A binder for this site on DNA polymerase III subunit chi has to cover exposed aromatic and aliphatic side chains while accommodating the aspartates and glutamates around them. Nonpolar surface gains from burial, whereas a carboxylate taken out of water needs a polar partner. Everything said here about structures, contacts and binding outcomes comes from computed predictions, not measurements.

Target sequence: MARVDFYRLTRDPVERVLPAIAARILDGGDRLLVVAASAMQRQAIDEALWTLQPASFLPHGAAGSPDEAIEPILLAGTLDMAPANGARLVALADGAWREEALGFDRVFLLFDNSRIDDARATWRALGKVDGVELHFWKQDERGRWSEGP

Starting minibinder, 94 residues: LSEHARMLQQIYAMIKAGENPYDIIDIMRELIDKIAAETDDAQVLELLGLAREDAANARRSTEESKEADEIYAEAKGVPTRLVLIHFLFQKANQ

The two are predicted to dock like this:
């Protein structure tokens, strides 16, 4: 019953890609949980949500912060199945697959070449699971995203 | 670019540059007052009250410390809360 979108990061790091995805989610009236285990990566994502999109200043907060229940985007180091903001969409921004993510309505797995073998294994395993809808996204040399193959 | 968004950009840039903490706090309070004058939304007004309290706490910390990074760490939520307030203000005024 989950949709999983695999985003292969080739040209751009996750912090360059995630803000546009988050903006579309917020335009749709949805909320997002962003998971990355590394505090350094969460800091880079936090800064990009502030500045990357012109005039966008995407509202977000850390899980556990004072306004977490009303933030449309929460950043967390671990996958919480019941995010305080009520998010039903999750971005696995460090590319590490977490099986519990299938409890969300939609999962964005954003991974680079260091995790390509793990991502391929996950793709094959999820292809055997009933009720999971899989999509694969690739980026050309100009940064354009297209659904493959 | 809206005036609120321009002020948010200015606040963020000043914090990153380590500019005068009193100047940063003054611009945050000005933005709070501008948004408060433009809305009757109860949730936005409640968050603005919290942001005013955070700005007052940041000013007290400035009087004790004088470093922008320390002020930002102690106030922690003011710039983040202002972005949330701006978002909710826009949604309420669609």
């Amino acid at each position: 019953m989950a949709r999983v979108d695999f985003y292969r990061l080739t040209r751009d790091p996750v912090e360059r890609v995630l803000p546009a995805i988050a903006a579309r989610i917020l335009d749709g009236g949805d909320r997002l949980l962003v998971v990355a285990a590394s505090a350094m990566q969460r800091q880079a994502i936090d800064e990009a949500l502030w500045t990357l999109q012109p005039a966008s200043f995407l509202p977000h907060g850390a899980a556990g912060s004072p306004d977490e229940a009303i933030e449309p985007i929460l950043l967390a180091g671990t996958l919480d199945m019941a995010p305080a903001n009520g998010a039903r969409l999750v971005a696995l921004a460090d590319g590490a697959w977490r099986e519990e993510a299938l409890g969300f309505d939609r999962v964005f797995l954003l991974f680079d070449n260091s995790r390509i073998d793990d991502a391929r294994a996950t793709w094959r395993a999820l292809g055997k699971v009933d009720g999971v809808e899989l999509h694969f996204w690739k980026q050309d040399e100009r940064g354009r995203w297209s659904e493959g193959p | 670019l809206s005036e609120h968004a321009r002020m948010l950009q200015q606040i963020y840039a000043m914090i990153k540059a380590g500019e005068n903490p009193y100047d940063i706090i003054d611009i945050m309070r000005e933005l709070i007052d501008k948004i408060a004058a433009e809305t009757d939304d109860a949730q936005v007004l409640e968050l603005l009250g919290l942001a005013r309290e955070d700005a007052a706490n940041a000013r007290r910390s400035t009087e004790e410390s004088k470093e922008a990074d320390e002020i930002y760490a102690e106030a922690k939520g003011v710039p983040t809360r202002l972005v949330l307030i701006h978002f909710l203000f826009q949604k309420a005024n669609q």

In the starting model, Leu8, Gln9 and Tyr12 of binder helix 1 lay against a patch formed by target Trp50, Thr51 and Phe57. Binder helix 4 spanned the surface from target Trp50 to Pro72 with its Pro79, Val83, Leu84 and Phe87. Each design was built on and compared with the current lead, initially this sequence.

## Design 1: Tyr12

Tryptophan in place of Tyr12 left predicted binding about the same. This helix 1 tyrosine had touched target Trp50 and Thr51, while the larger indole touched only Trp50. The change was not kept.

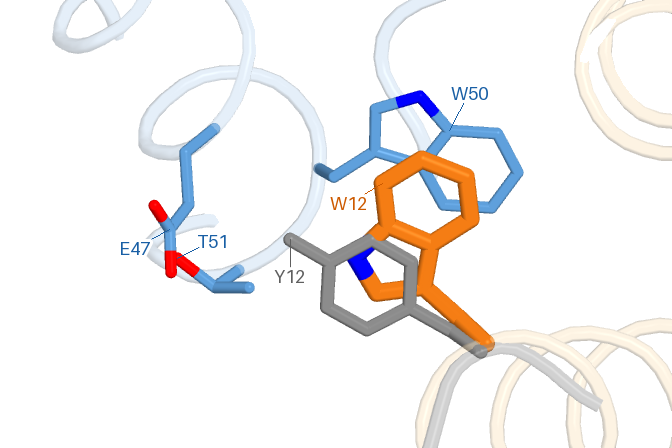
Tryptophan (orange) in place of binder Tyr12 (gray), with target Glu47, Trp50 and Thr51 in blue. Here and below, any dashes link polar atoms that lie close in one sampled model; the text follows the consensus of the predictions, so the two can differ.

## Design 2: Gln9 and Val83

Tryptophan in place of Gln9, with methionine in place of Val83, had a neutral predicted effect. The tryptophan reached beyond target Phe57 to Thr51 and Pro54, and methionine retained valine's target partners, Trp50, Phe57 and Pro59. Binder Leu8 also met target Trp50, and binder His86 met target Phe57. The wider contact brought no evident benefit, and neither change was adopted.

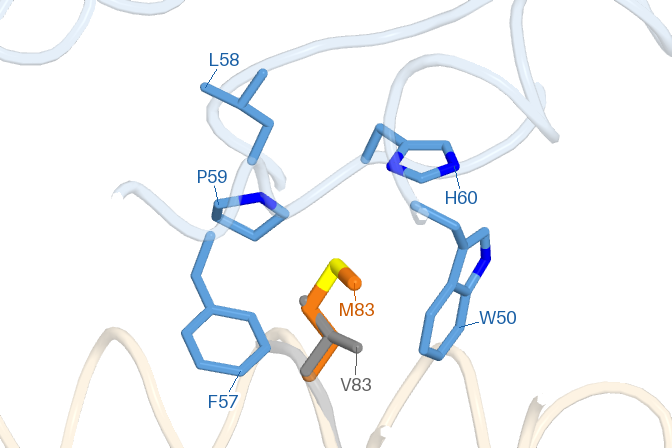
Methionine in place of binder Val83, among target Trp50, Phe57, Leu58, Pro59 and His60.

## Design 3: Leu1 and Phe87

With tryptophan in place of Leu1 and isoleucine in place of Phe87, predicted binding was far weaker. The terminal leucine had rested on target Ala55, and the phenyl ring on target Pro59 and Pro72. The variant could not be placed reliably, and the two changes' effects could not be separated.

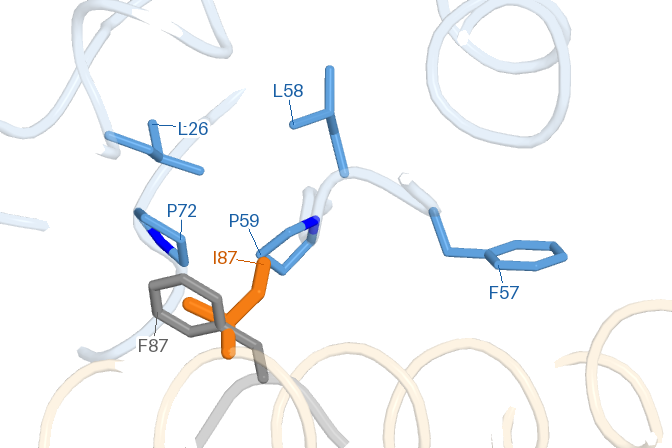
Isoleucine in place of binder Phe87, overlaid on the earlier pose near target Leu26, Phe57, Pro59 and Pro72.

## Design 4: Arg81

Lysine in place of Arg81 was predicted to diminish binding sharply. The helix 4 arginine had formed a salt bridge with target Asp67, and no dependable complex emerged with lysine. Since both are positive, arginine's reach or its forked hydrogen-bonding group may have mattered.

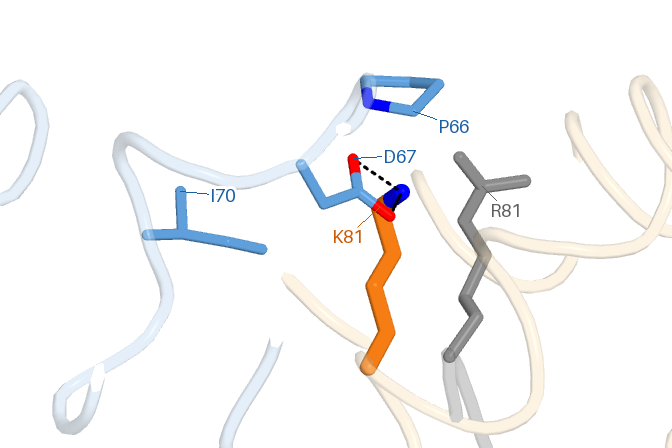
Lysine in place of binder Arg81, beside target Pro66, Asp67 and Ile70.

## Design 5: Phe87

Predicted affinity decreased greatly with serine in place of Phe87, and the binder's position became uncertain. Aromatic faces stack well against proline rings, so a small polar side chain probably could not replace the cover over target Pro59 and Pro72.

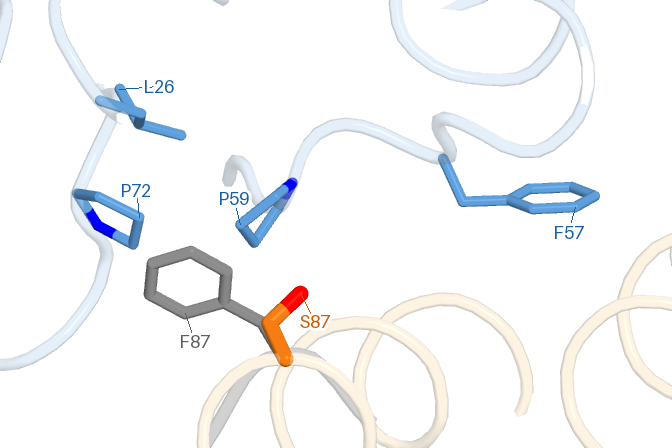
Serine in place of binder Phe87, overlaid on the earlier pose near target Leu26, Phe57, Pro59 and Pro72.

## Design 6: Gln9

Histidine in place of Gln9 was expected neither to help nor to hurt. Both side chains leaned on target Phe57, suggesting that a ring offered no advantage over an amide here. Glutamine stayed.

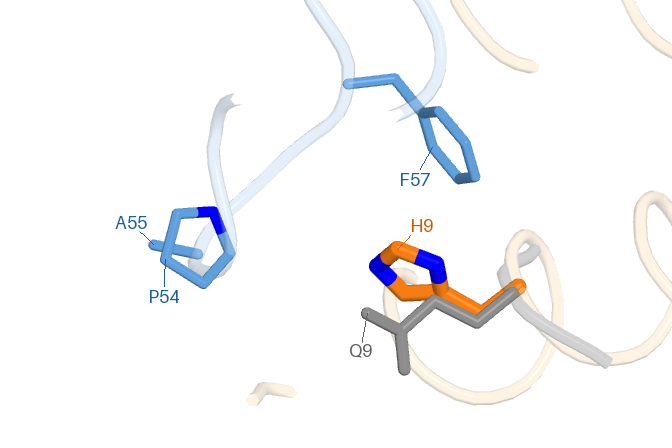
Histidine in place of binder Gln9, with target Pro54, Ala55 and Phe57.

## Design 7: Leu8 and Lys16

Isoleucine in place of Leu8 and arginine in place of Lys16 left predicted affinity essentially unchanged. Isoleucine kept the contact with target Phe57 and added Trp50, while arginine preserved the salt bridge to target Glu47. These conservative helix 1 changes were tolerated but not carried forward.

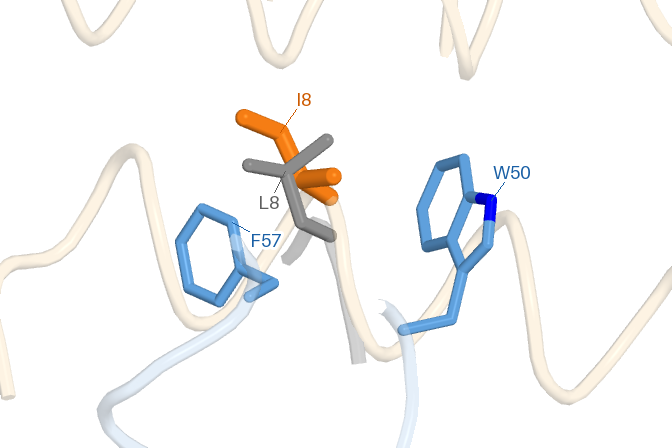
Isoleucine in place of binder Leu8, next to target Trp50 and Phe57.

## Design 8: Leu84

Arginine in place of Leu84 had a strongly negative predicted effect. Leucine had nestled against target Asp67, Ile70 and Glu71. Despite those acidic neighbors, arginine yielded no credible bound arrangement, perhaps because this spot calls for close nonpolar packing more than charge pairing.

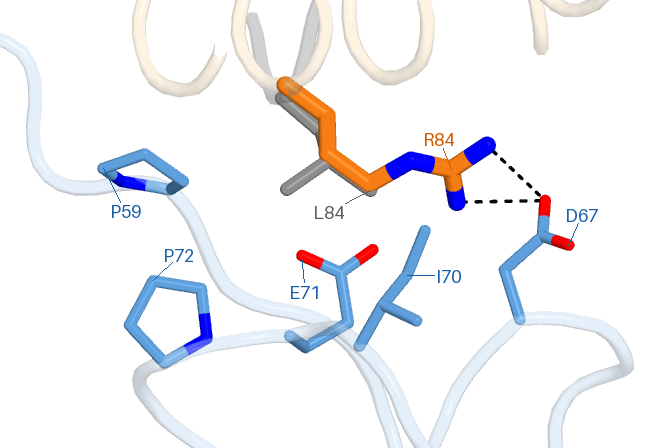
Arginine in place of binder Leu84, among target Pro59, Asp67, Ile70, Glu71 and Pro72.

## Design 9: Leu8 and Leu84

Methionine in place of Leu8, together with isoleucine in place of Leu84, was expected to hurt badly. The leucines had sat by target Phe57 and Ile70, respectively, but the new contacts were too uncertain to read. Isoleucine branches closer to the backbone and may have fitted poorly, although methionine could also have contributed.

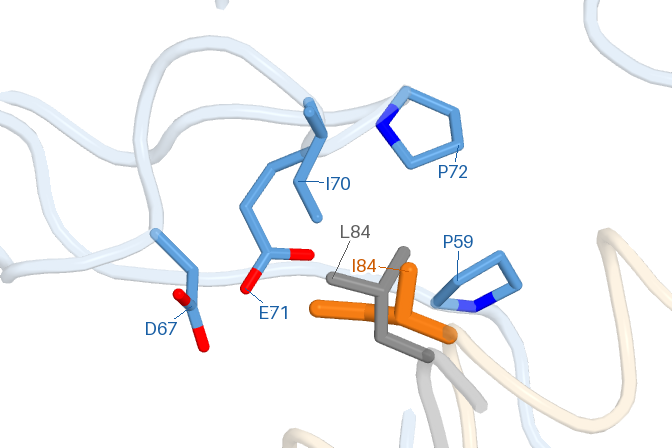
Isoleucine in place of binder Leu84, near target Asp67, Ile70 and Glu71.

## Design 10: Val83

Predicted binding was weaker with tyrosine in place of Val83. Tyrosine still touched target Trp50 and Phe57 and hydrogen-bonded to the Trp50 backbone, and binder Lys76 gained a salt bridge to target Asp46. However, it lost the contact with target Pro59 that valine and methionine both made, which may have outweighed those gains.

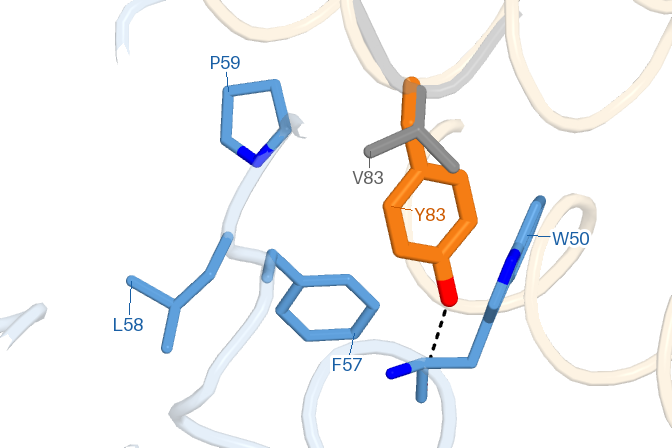
Tyrosine in place of binder Val83, with target Trp50, Phe57, Leu58 and Pro59.

## Design 11: Gln43

Tyrosine in place of Gln43 decreased predicted affinity. From helix 3, glutamine had only grazed target Ile70, whereas tyrosine settled against it. That added contact did not explain the result.

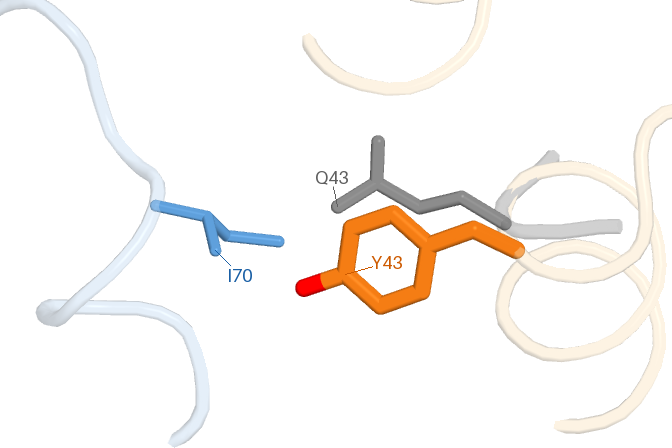
Tyrosine in place of binder Gln43, beside target Ile70.

## Design 12: Leu84

Tyrosine in place of Leu84 made predicted binding much weaker. No trustworthy placement was found, possibly because the rigid ring did not suit the space leucine had filled beside target Asp67, Ile70 and Glu71.

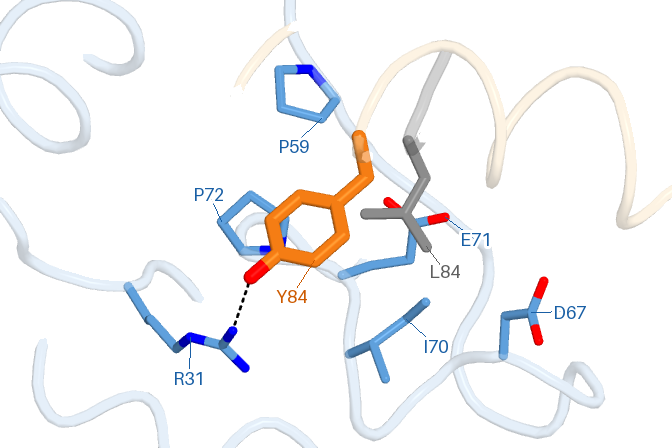
Tyrosine in place of binder Leu84, near target Arg31, Asp67, Ile70 and Glu71.

## Design 13: Lys16 and Phe87

Tyrosine in place of Lys16 and isoleucine in place of Phe87 were predicted to diminish binding severely. They removed the charge paired with target Glu47 and the ring covering target Pro59 and Pro72, and the complex was poorly defined. Every design lacking Phe87 had fared badly, which pointed to the ring without isolating it here.

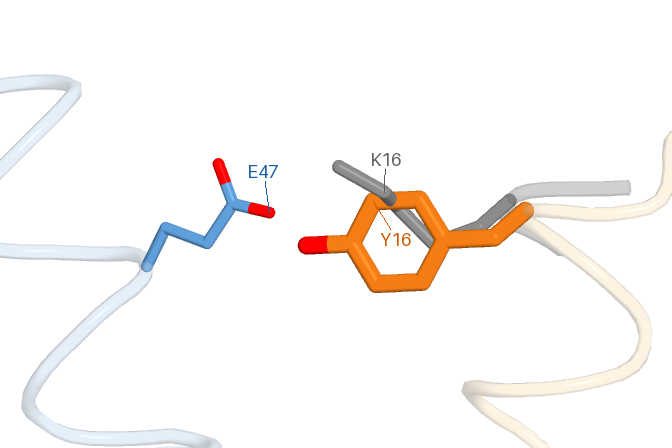
Tyrosine in place of binder Lys16, overlaid on the earlier pose beside target Glu47.

## Design 14: Thr80

Arginine in place of Thr80 was predicted to boost binding. The short helix 4 threonine had scarcely reached target Trp50, His60 and Glu71. Arginine formed a salt bridge with target Asp46, lay against Trp50 and hydrogen-bonded to His60. Its long stem and charged tip apparently suited this mixed aromatic and acidic surface. This design replaced the starting sequence as the current lead.

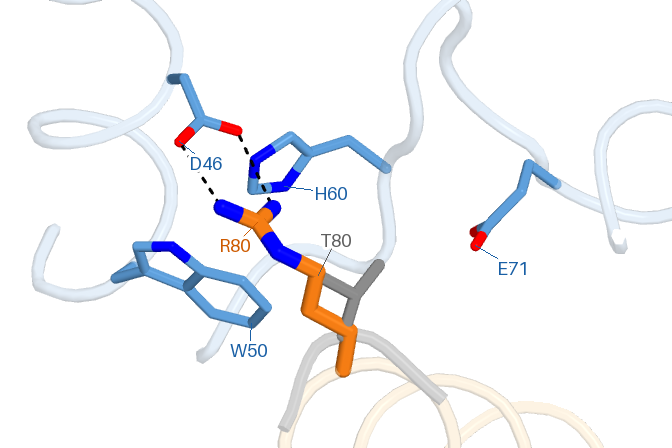
Arginine in place of binder Thr80, among target Asp46, Trp50, His60 and Glu71.

## Design 15: Gln9

Predicted affinity held steady with glutamate in place of Gln9. Glutamate stayed on target Phe57, added Pro54 and hydrogen-bonded to the Ala55 backbone. Once again, extra contacts from this position made little difference, so glutamine was retained.

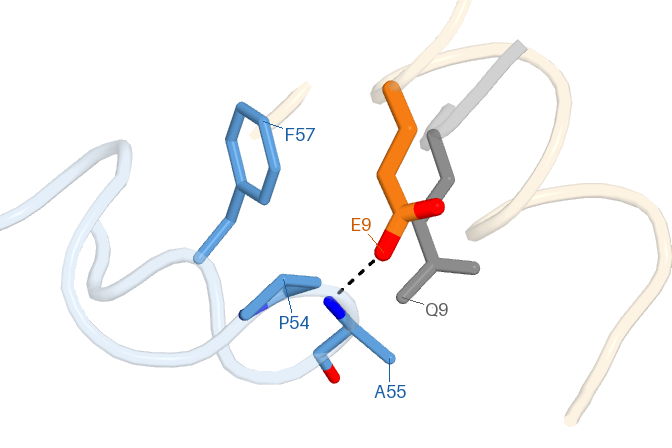
Glutamate in place of binder Gln9, with target Pro54, Ala55 and Phe57.

## Design 16: Leu84

Tyrosine in place of Leu84, now alongside binder Arg80, again had a large negative predicted effect. This time the ring could be located, touching target Pro59, Ile70 and Pro72. Binder Leu47 lost target Ile70, and binder Phe87 lost target Pro72, suggesting that tyrosine crowded out its own neighbors.

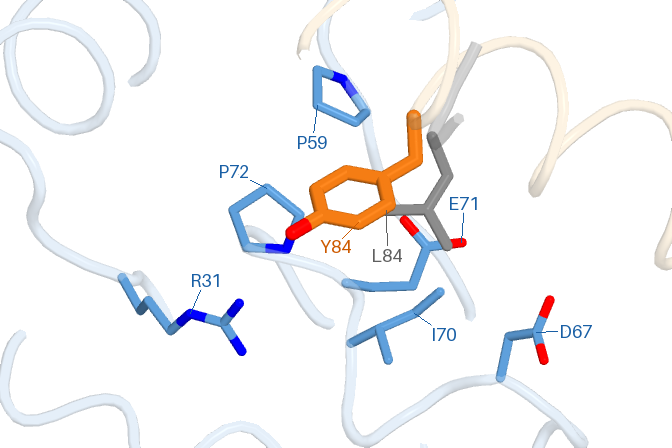
Tyrosine in place of binder Leu84, near target Pro59, Ile70 and Pro72.

## Design 17: Ile27 and Arg80

Leucine in place of Ile27, with threonine in place of Arg80, weakened predicted binding. Position 27, in helix 2, made no lasting target contact with either residue. Threonine gave up arginine's hold on target Asp46, Trp50 and His60, the likelier cause given design 14. The current lead kept Ile27 and Arg80.

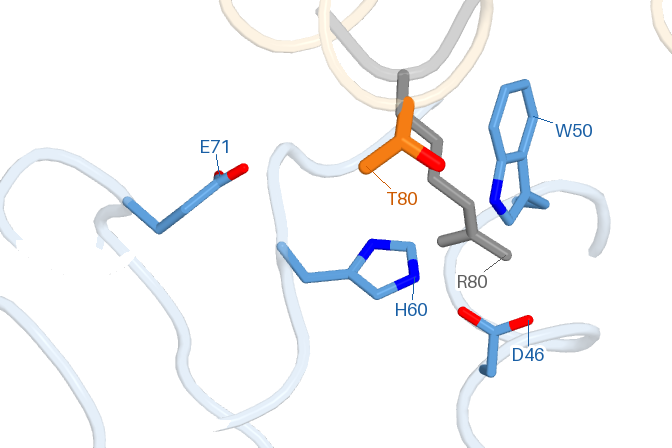
Threonine in place of binder Arg80, with target Asp46, Trp50, His60 and Glu71.

## Design 18: Gly18 and Pro79

With arginine in place of Gly18 and leucine in place of Pro79, predicted binding was far stronger. Loop position 18 had no persistent target contact before or after. Pro79 no longer touched target Trp50 consistently in the current lead, but leucine did, and binder Lys76 gained both a contact with that ring and a salt bridge to target Glu47. Leucine may have improved packing and steadied helix 4 by restoring a backbone NH, though neither change was tested alone. Both were kept.

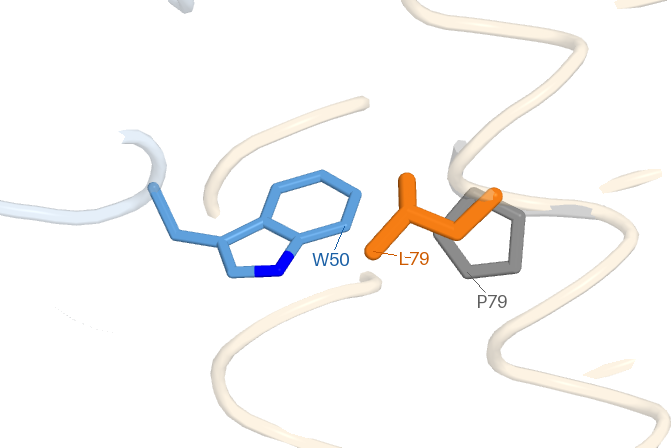
Leucine in place of binder Pro79, beside target Trp50.

## What the predictions favored

Design 18 was the best overall, with far stronger predicted binding than the start. It carried arginine in place of Gly18, leucine in place of Pro79 and arginine in place of Thr80.

Final sequence: LSEHARMLQQIYAMIKARENPYDIIDIMRELIDKIAAETDDAQVLELLGLAREDAANARRSTEESKEADEIYAEAKGVLRRLVLIHFLFQKANQ

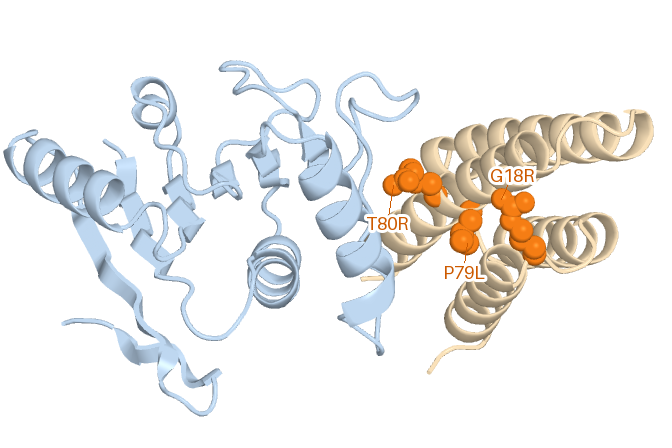
The whole final complex, with the target pale blue, the binder pale orange and side chains that differ from the start as orange spheres.

The predictions favored an interface carried by binder helix 4, with a closely fitted nonpolar center: Phe87 over target Pro59 and Pro72, Leu84 against target Ile70, and valine or perhaps methionine at 83 across target Trp50, Phe57 and Pro59. Around it they favored long cationic side chains, with binder Arg80 reaching target Asp46 and binder Arg81 reaching target Asp67. Binder Leu79, on target Trp50, was favored jointly with binder Arg18. Helix 1 was more permissive, accepting varied residues at 9 and similar ones at 8, 12 and 16 without predicted gain.

The changes to avoid, by these predictions, were removing the binder's ring at 87, replacing leucine at 84, shortening arginine at 80 or 81, and putting tyrosine at 43 or 83, even where it made new contacts.